The target is the Protein NO VEIN C-terminal domain-containing protein from Alphaproteobacteria, possibly one domain of it: MTAQDPLMEFTGSSVNGLNEAPPLFLESAPVLSSDDNVRHEGLDRLVRKFDPADRDDRNRALGLSGEETILLFERKRLTDAGMPELAGKIRWVSQEDGDGAGYDIRSFDFSGYERLLEVKTTRGYQKTPFYLSRNELEFSEERPDAFRIVRLYDFARVPRAFELSPPLNKVVRIRPESYKASFA

The starting design is a minibinder of 65 residues: SADEYVEIVRSLRINPVEFAKAVARDTGASERAIRSIERLGQSPDYTLEKGLERLREVLREALRQ

The site on the target has a hydrophobic stretch made of the helical residues Leu43, Leu46, Val47, Phe50 and Pro52. Arg39, His40 and Asp44 lie at one end, while Arg55 and the loop residues Tyr125, Thr128 and Asp154 lie toward the other. The binder meets this surface with its first two helices, the loop between them and part of helix 4. Every structure and binding outcome here is a prediction, with no measured affinity behind it.

Each variant is built on the current lead, which is initially the starting design, and is compared with it.

We begin with Arg13Met+Leu63Phe. The binder's loop residue Arg13 forms a salt bridge with target Asp154 and a backbone hydrogen bond to Arg55, while Leu63 in helix 4 rests on target His40 and Leu43. Engineered into the current lead, the pair is predicted to loosen binding greatly. No reliable pose emerges. Methionine cannot keep the salt bridge and phenylalanine needs more room than leucine, so either swap could be responsible.

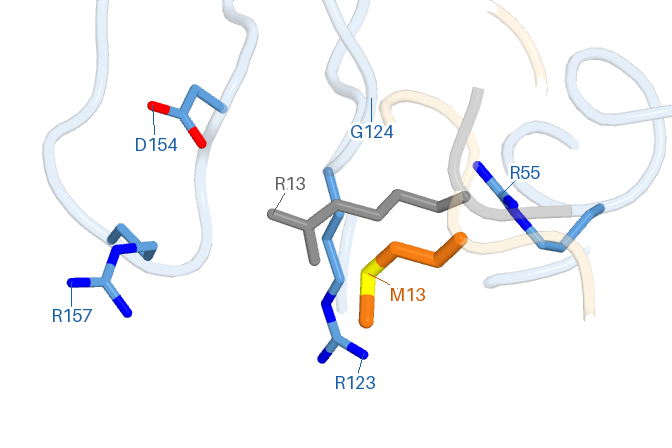
Arg13Met near target Arg55 and Asp154, with the old side chain in gray, the new one in orange and target residues in blue. Throughout, dashed lines are the polar contacts of just the one model drawn; the description keeps to bonds found in a majority of the models.

Arg13Ser changes only the loop arginine, the partner of target Asp154 and Arg55. With this swap, modelled binding drops sharply, and the binder has no dependable placement. Serine still has the backbone atoms to bond with Arg55, so the likely loss is the long, positive side chain that reaches Asp154.

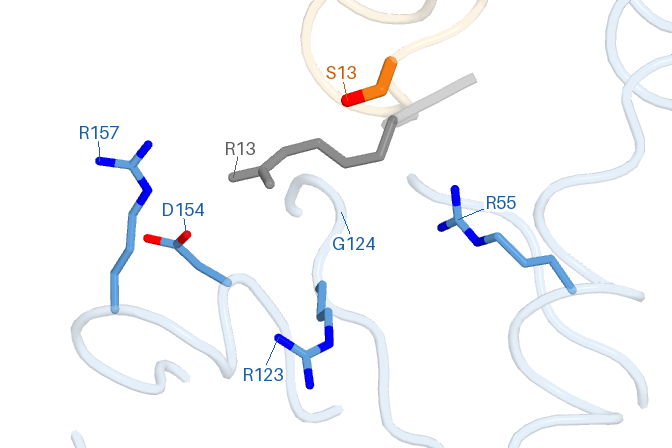
Arg13Ser with target Arg55, Arg123 and Asp154.

Phe19Met alters a helix 2 residue that lies against target Leu46, Val47 and Phe50. Against the target, this variant is predicted to perform worse than the current lead. Methionine touches the same residues, while target Leu46 loses contact with binder Ala22 and gains it with Asp26. A flexible chain probably fills this hydrophobic patch less well than a broad, rigid ring.

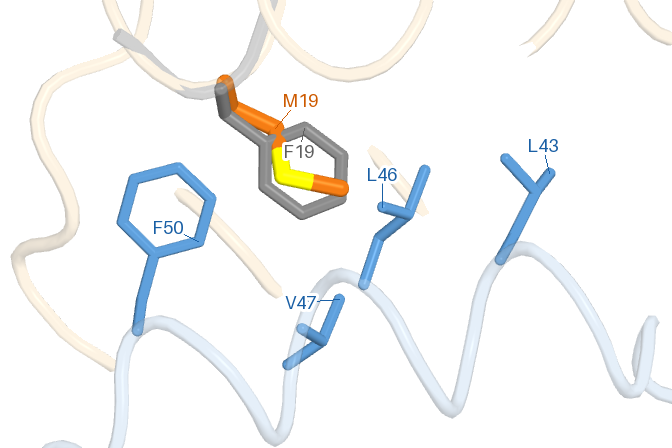
Phe19Met among target Leu43, Leu46, Val47 and Phe50.

Tyr5Arg+Arg13Ile again replaces the partner of target Asp154, along with a tyrosine in helix 1. Tyr5 packs against target Arg39, His40, Leu43, Asp44 and Val47, and hydrogen bonds to Asp44 and the His40 backbone. Introduced together, these swaps loosen predicted binding severely, and no trustworthy complex is found. Losing Arg13 was already costly alone, so this says little about arginine at position 5.

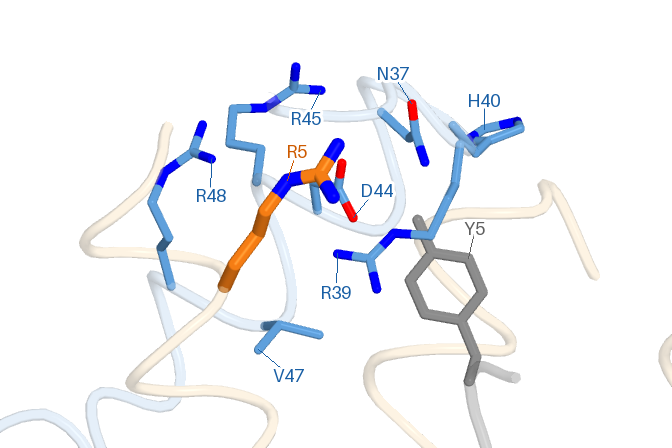
Tyr5Arg, with the variant laid onto the earlier design's pose, near target Arg39, His40 and Asp44.

Tyr5Glu puts an acid in place of the ring that spans target Arg39 to Val47 and bonds with His40 and Asp44. Binding falls steeply, per the model, and the pose becomes uncertain. Glutamate gives up the aromatic surface and would bring a negative charge close to Asp44, both plausible costs.

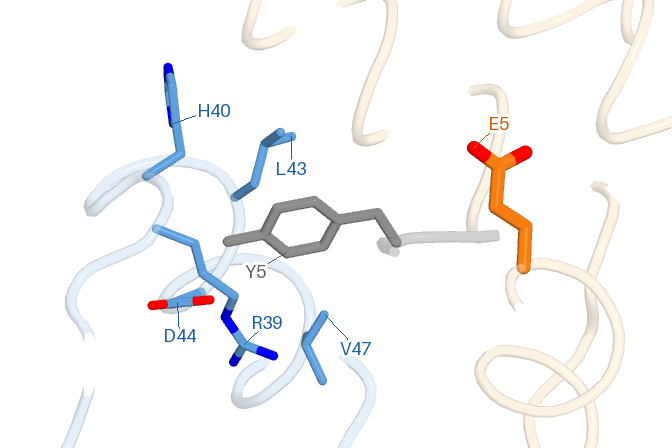
Tyr5Glu, with the variant laid onto the earlier design's pose, beside target His40, Leu43 and Asp44.

Ile14Met+Val23Asn changes a loop residue that touches target Phe50 and a helix 2 residue that touches Leu43 and Leu46. This variant is expected to perform far worse than the current lead. It has no convincing pose to inspect. Methionine adds flexibility and asparagine puts an amide against leucines, but their effects cannot be separated.

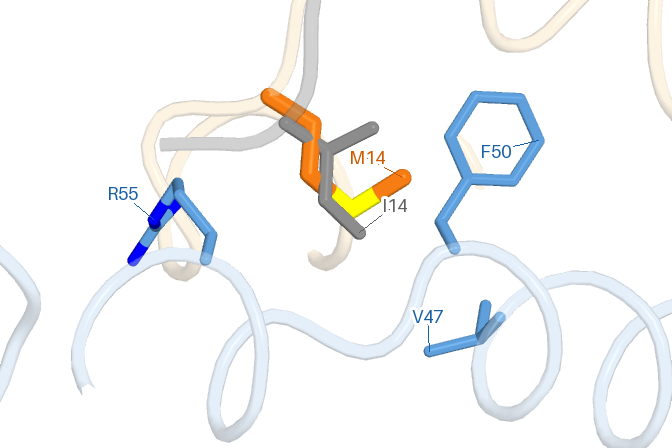
Ile14Met, with the variant laid onto the earlier design's pose, near target Val47, Phe50 and Arg55.

Tyr5Phe+Ala22Leu removes the hydroxyl from the tyrosine bonded to target His40 and Asp44, and enlarges a helix 2 alanine that sits against Leu46 and Phe50. Built into the current lead, the pair greatly weakens computed binding. The binder's position is again unresolved. Lost hydrogen bonds, crowding at position 22, or both could account for this.

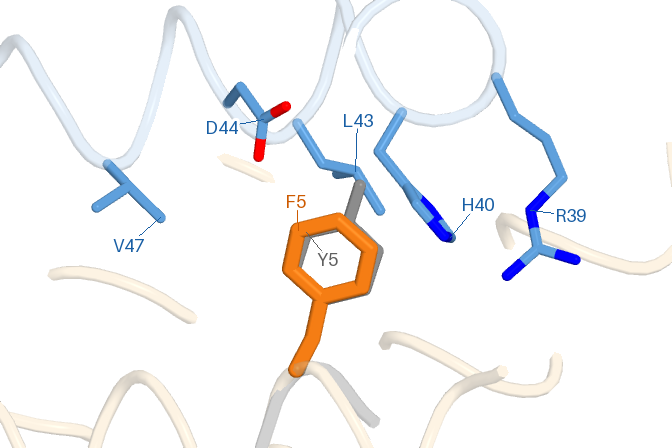
Tyr5Phe with target His40, Leu43 and Asp44.

Ser11Asn falls near the end of helix 1, where serine leans on target Tyr125 and shares a backbone-to-backbone hydrogen bond with it. With asparagine there, binding rises, per the model, and this variant becomes the current lead. Asn11 keeps the same hydrogen bond and packing partner. Its larger amide may fit the tyrosine better, but the contacts do not explain the gain.

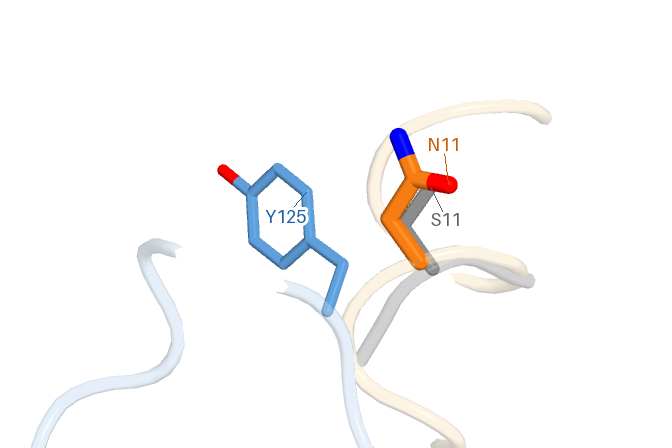
Ser11Asn beside target Tyr125.

Leu12Phe enlarges the next binder residue, which nestles among target Pro52, Tyr125 and Thr128 and bonds through its backbone to Arg55. The variant is predicted to perform worse than the current lead. Phenylalanine newly reaches target Val47, Lys127 and Pro129 but leaves Tyr125, and binder Asn11 gains a backbone hydrogen bond to Thr128. Touching more residues need not mean fitting better, and this pocket appears to suit leucine's size and shape.

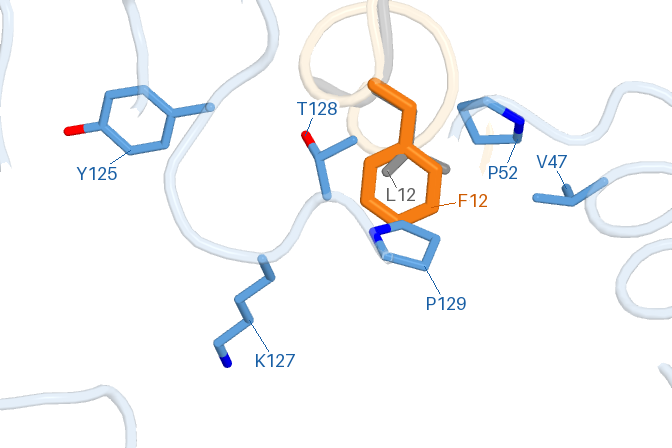
Leu12Phe with target Val47, Pro52, Tyr125, Thr128 and Pro129.

Tyr5Leu replaces a ring that, in the current lead, contacts target His40, Leu43, Asp44 and Val47 and hydrogen bonds to the first and third of these. Engineered in, the swap is predicted to loosen binding greatly, leaving no credible pose. Hydrophobic character alone seems insufficient, since leucine lacks tyrosine's reach, flat face and hydroxyl.

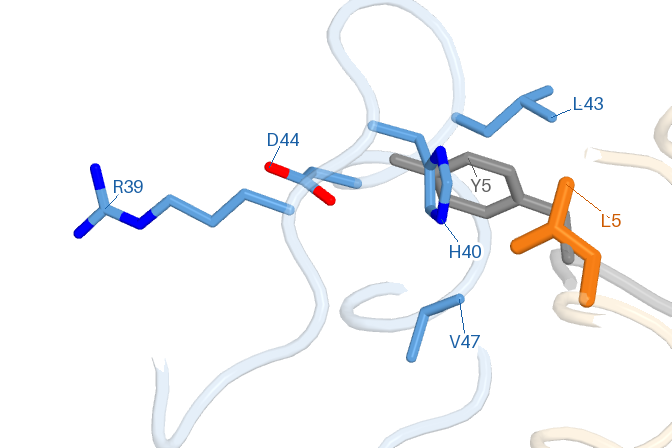
Tyr5Leu near target His40, Leu43, Asp44 and Val47.

Ile8Leu+Val23His combines a swap in helix 1, where isoleucine touches target Val47, with one in helix 2, where valine touches Leu43 and Leu46. Modelled binding rises, and both swaps join Asn11 in the current lead. Leu8 stays on Val47, while His23 touches only Leu43. Binder Phe19 now also reaches Leu43, and Tyr5 no longer meets Val47. The hydrophobic patch may be better packed, and leucine generally suits a helix better than isoleucine does, but neither swap can be credited alone.

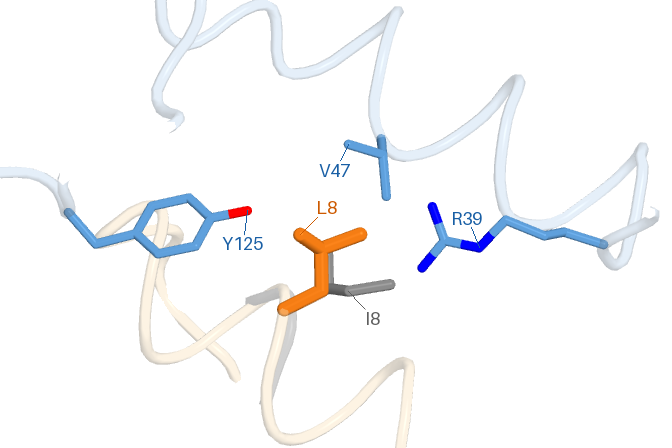
Ile8Leu with target Arg39, Val47 and Tyr125.

Asp26Val replaces a helix 2 acid that only grazes target Leu46. Against the target, this variant is computed to perform far worse than the current lead. Val26 packs against target Val47, but the binder takes a different pose. A new hydrophobic spot may encourage a poorer docking arrangement, although the faint original contact does not explain so large a loss.

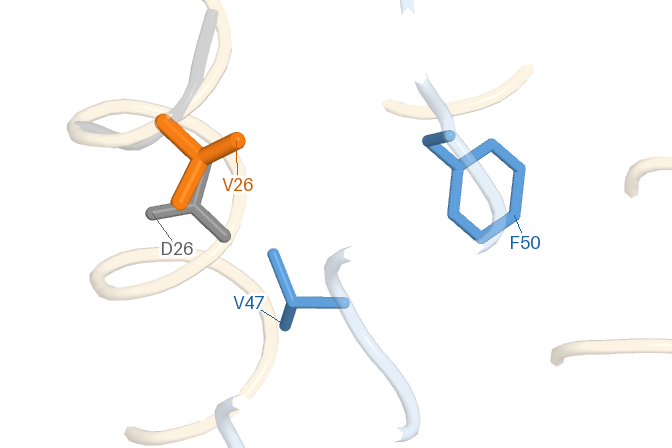
Asp26Val, with the old binder laid onto the new pose, near target Val47 and Phe50.

Tyr5Phe, now on its own, takes the hydroxyl off a residue that packs against target His40, Leu43 and Asp44 and hydrogen bonds to His40 and Asp44. In the current lead, the swap loosens predicted binding. The ring keeps its packing and adds target Arg39 and Val47, and binder Glu4 also meets Arg39, but the hydrogen bonds are gone. The loss is milder than with glutamate or leucine in earlier leads, suggesting that the ring holds the position and the hydroxyl adds to its grip.

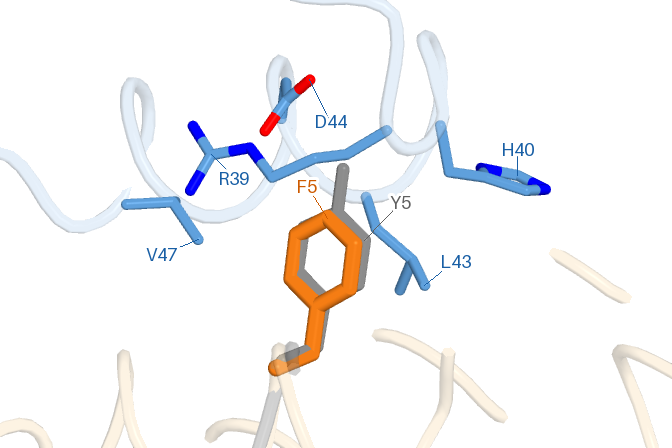
Tyr5Phe among target Arg39, His40, Leu43, Asp44 and Val47.

Asn11Leu+Leu12Tyr changes the binder residue bonded to target Tyr125 and its neighbor in the pocket of Pro52, Tyr125 and Thr128. Binding drops sharply, per the model. Leu11 retains the contacts of asparagine, Tyr12 keeps those of leucine while adding target Val47 and Pro129, and binder Tyr5 regains Val47. The contacts do not account for the drop. It agrees with the earlier sign that a ring fits poorly at position 12, though Leu11 may share the blame.

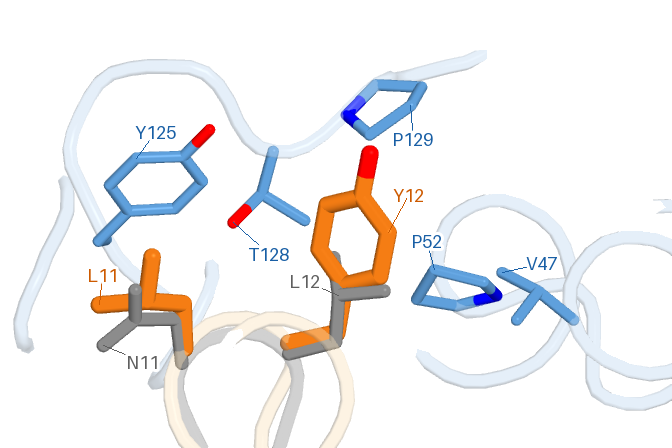
Asn11Leu+Leu12Tyr with target Pro52, Tyr125, Thr128 and Pro129.

Tyr5Ala trims the side chain lying on target His40, Leu43 and Asp44 down to a methyl group. The variant is expected to perform far worse than the current lead. Alanine merely brushes His40 and Leu43. Binder Leu8 also loses target Val47, and His23 moves from Leu43 to Leu46, which suggests that the tyrosine helps seat other residues too.

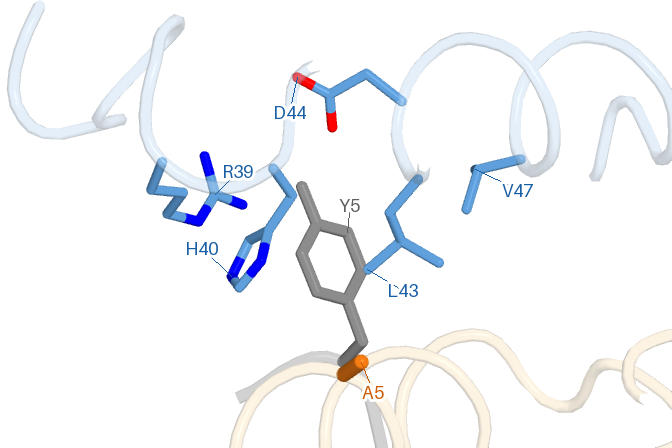
Tyr5Ala near target His40, Leu43 and Val47.

Tyr5Gln+Arg13Gln places neutral amides at two polar contact points. Tyr5 bonds with target His40 and Asp44, while Arg13 pairs with Asp154, bonds to Arg55 and, in this lead, also bonds to the Arg123 backbone. Together the swaps greatly loosen modelled binding, and the pose shifts. Gln5 finds no stable contact, and Gln13 keeps the Arg55 bond and touches Arg123 but has no salt bridge. Binder Leu8 slips from target Val47 to Leu46, and Glu18 leaves Phe50. Amides apparently cannot stand in for the ring and the charge together, though the share of each is unknown.

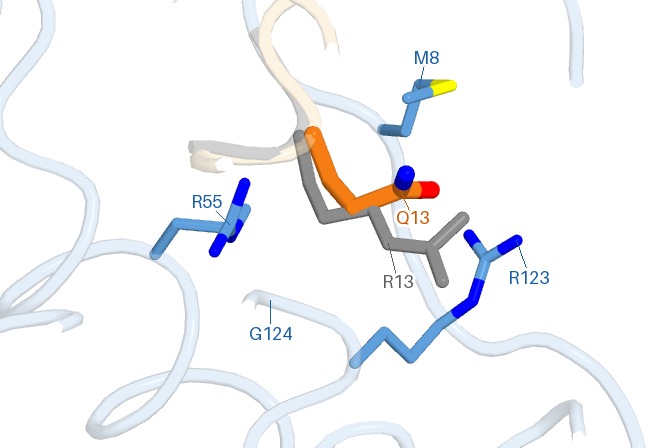
Arg13Gln, with the old binder laid onto the new pose, near target Arg55, Arg123 and Gly124.

Leu8Gly removes the helix 1 side chain resting on target Val47. Predicted binding falls steeply, and the binder shifts. Gly8 only skims target Leu43 and Leu46, while binder Tyr5 abandons His40 and Leu43 for Gly42 and Arg45. Glycine probably both leaves a gap and loosens the helix that positions the tyrosine.

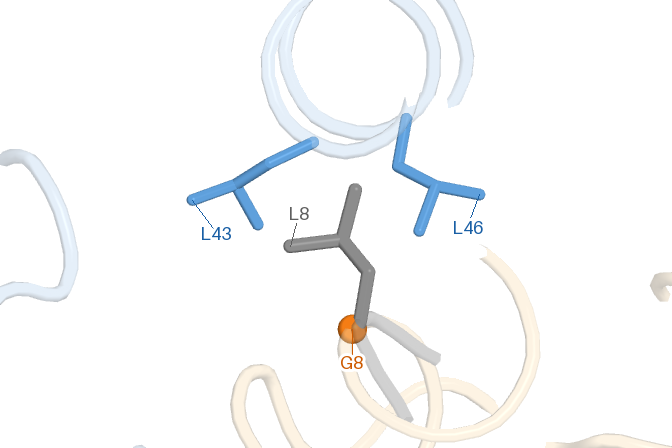
Leu8Gly, with the old binder laid onto the new pose, near target Leu43 and Leu46.

The best design overall carries Ile8Leu+Ser11Asn+Val23His. It is predicted to bind far better than the starting design, and its modelled interface is a confident one. Its sequence is: SADEYVELVRNLRINPVEFAKAHARDTGASERAIRSIERLGQSPDYTLEKGLERLREVLREALRQ

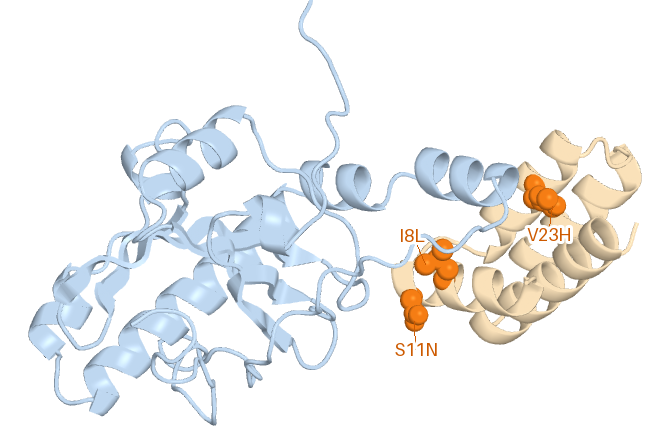
The final complex, with the target in pale blue, the binder in pale orange and the side chains that differ from the start as orange spheres.

For this target, the predictions favor two polar anchors with well-fitted hydrophobic packing between them. Binder position 5 wants tyrosine, with its ring on target His40 and Leu43 and its hydrogen bonds to Asp44 and the His40 backbone. Position 13 wants arginine, paired with target Asp154. Between them, the models favor an aliphatic side chain at 8 against target Val47, leucine at 12 in the pocket by Pro52, and phenylalanine at 19 across Leu43, Leu46, Val47 and Phe50. Asparagine is preferred to serine at 11, beside target Tyr125, and histidine at 23 is supported only in combination with Leu8.

The predictions argue against shrinking or acidifying position 5, removing the charge at 13, and placing glycine at 8, a ring at 12, methionine at 19 or valine at 26. Binder Ile14, Ala22 and Leu63 were changed only alongside other swaps, so keeping them is a cautious choice. Extra contacts alone are a poor guide here, because several variants touch more of the target and are still predicted to bind less well.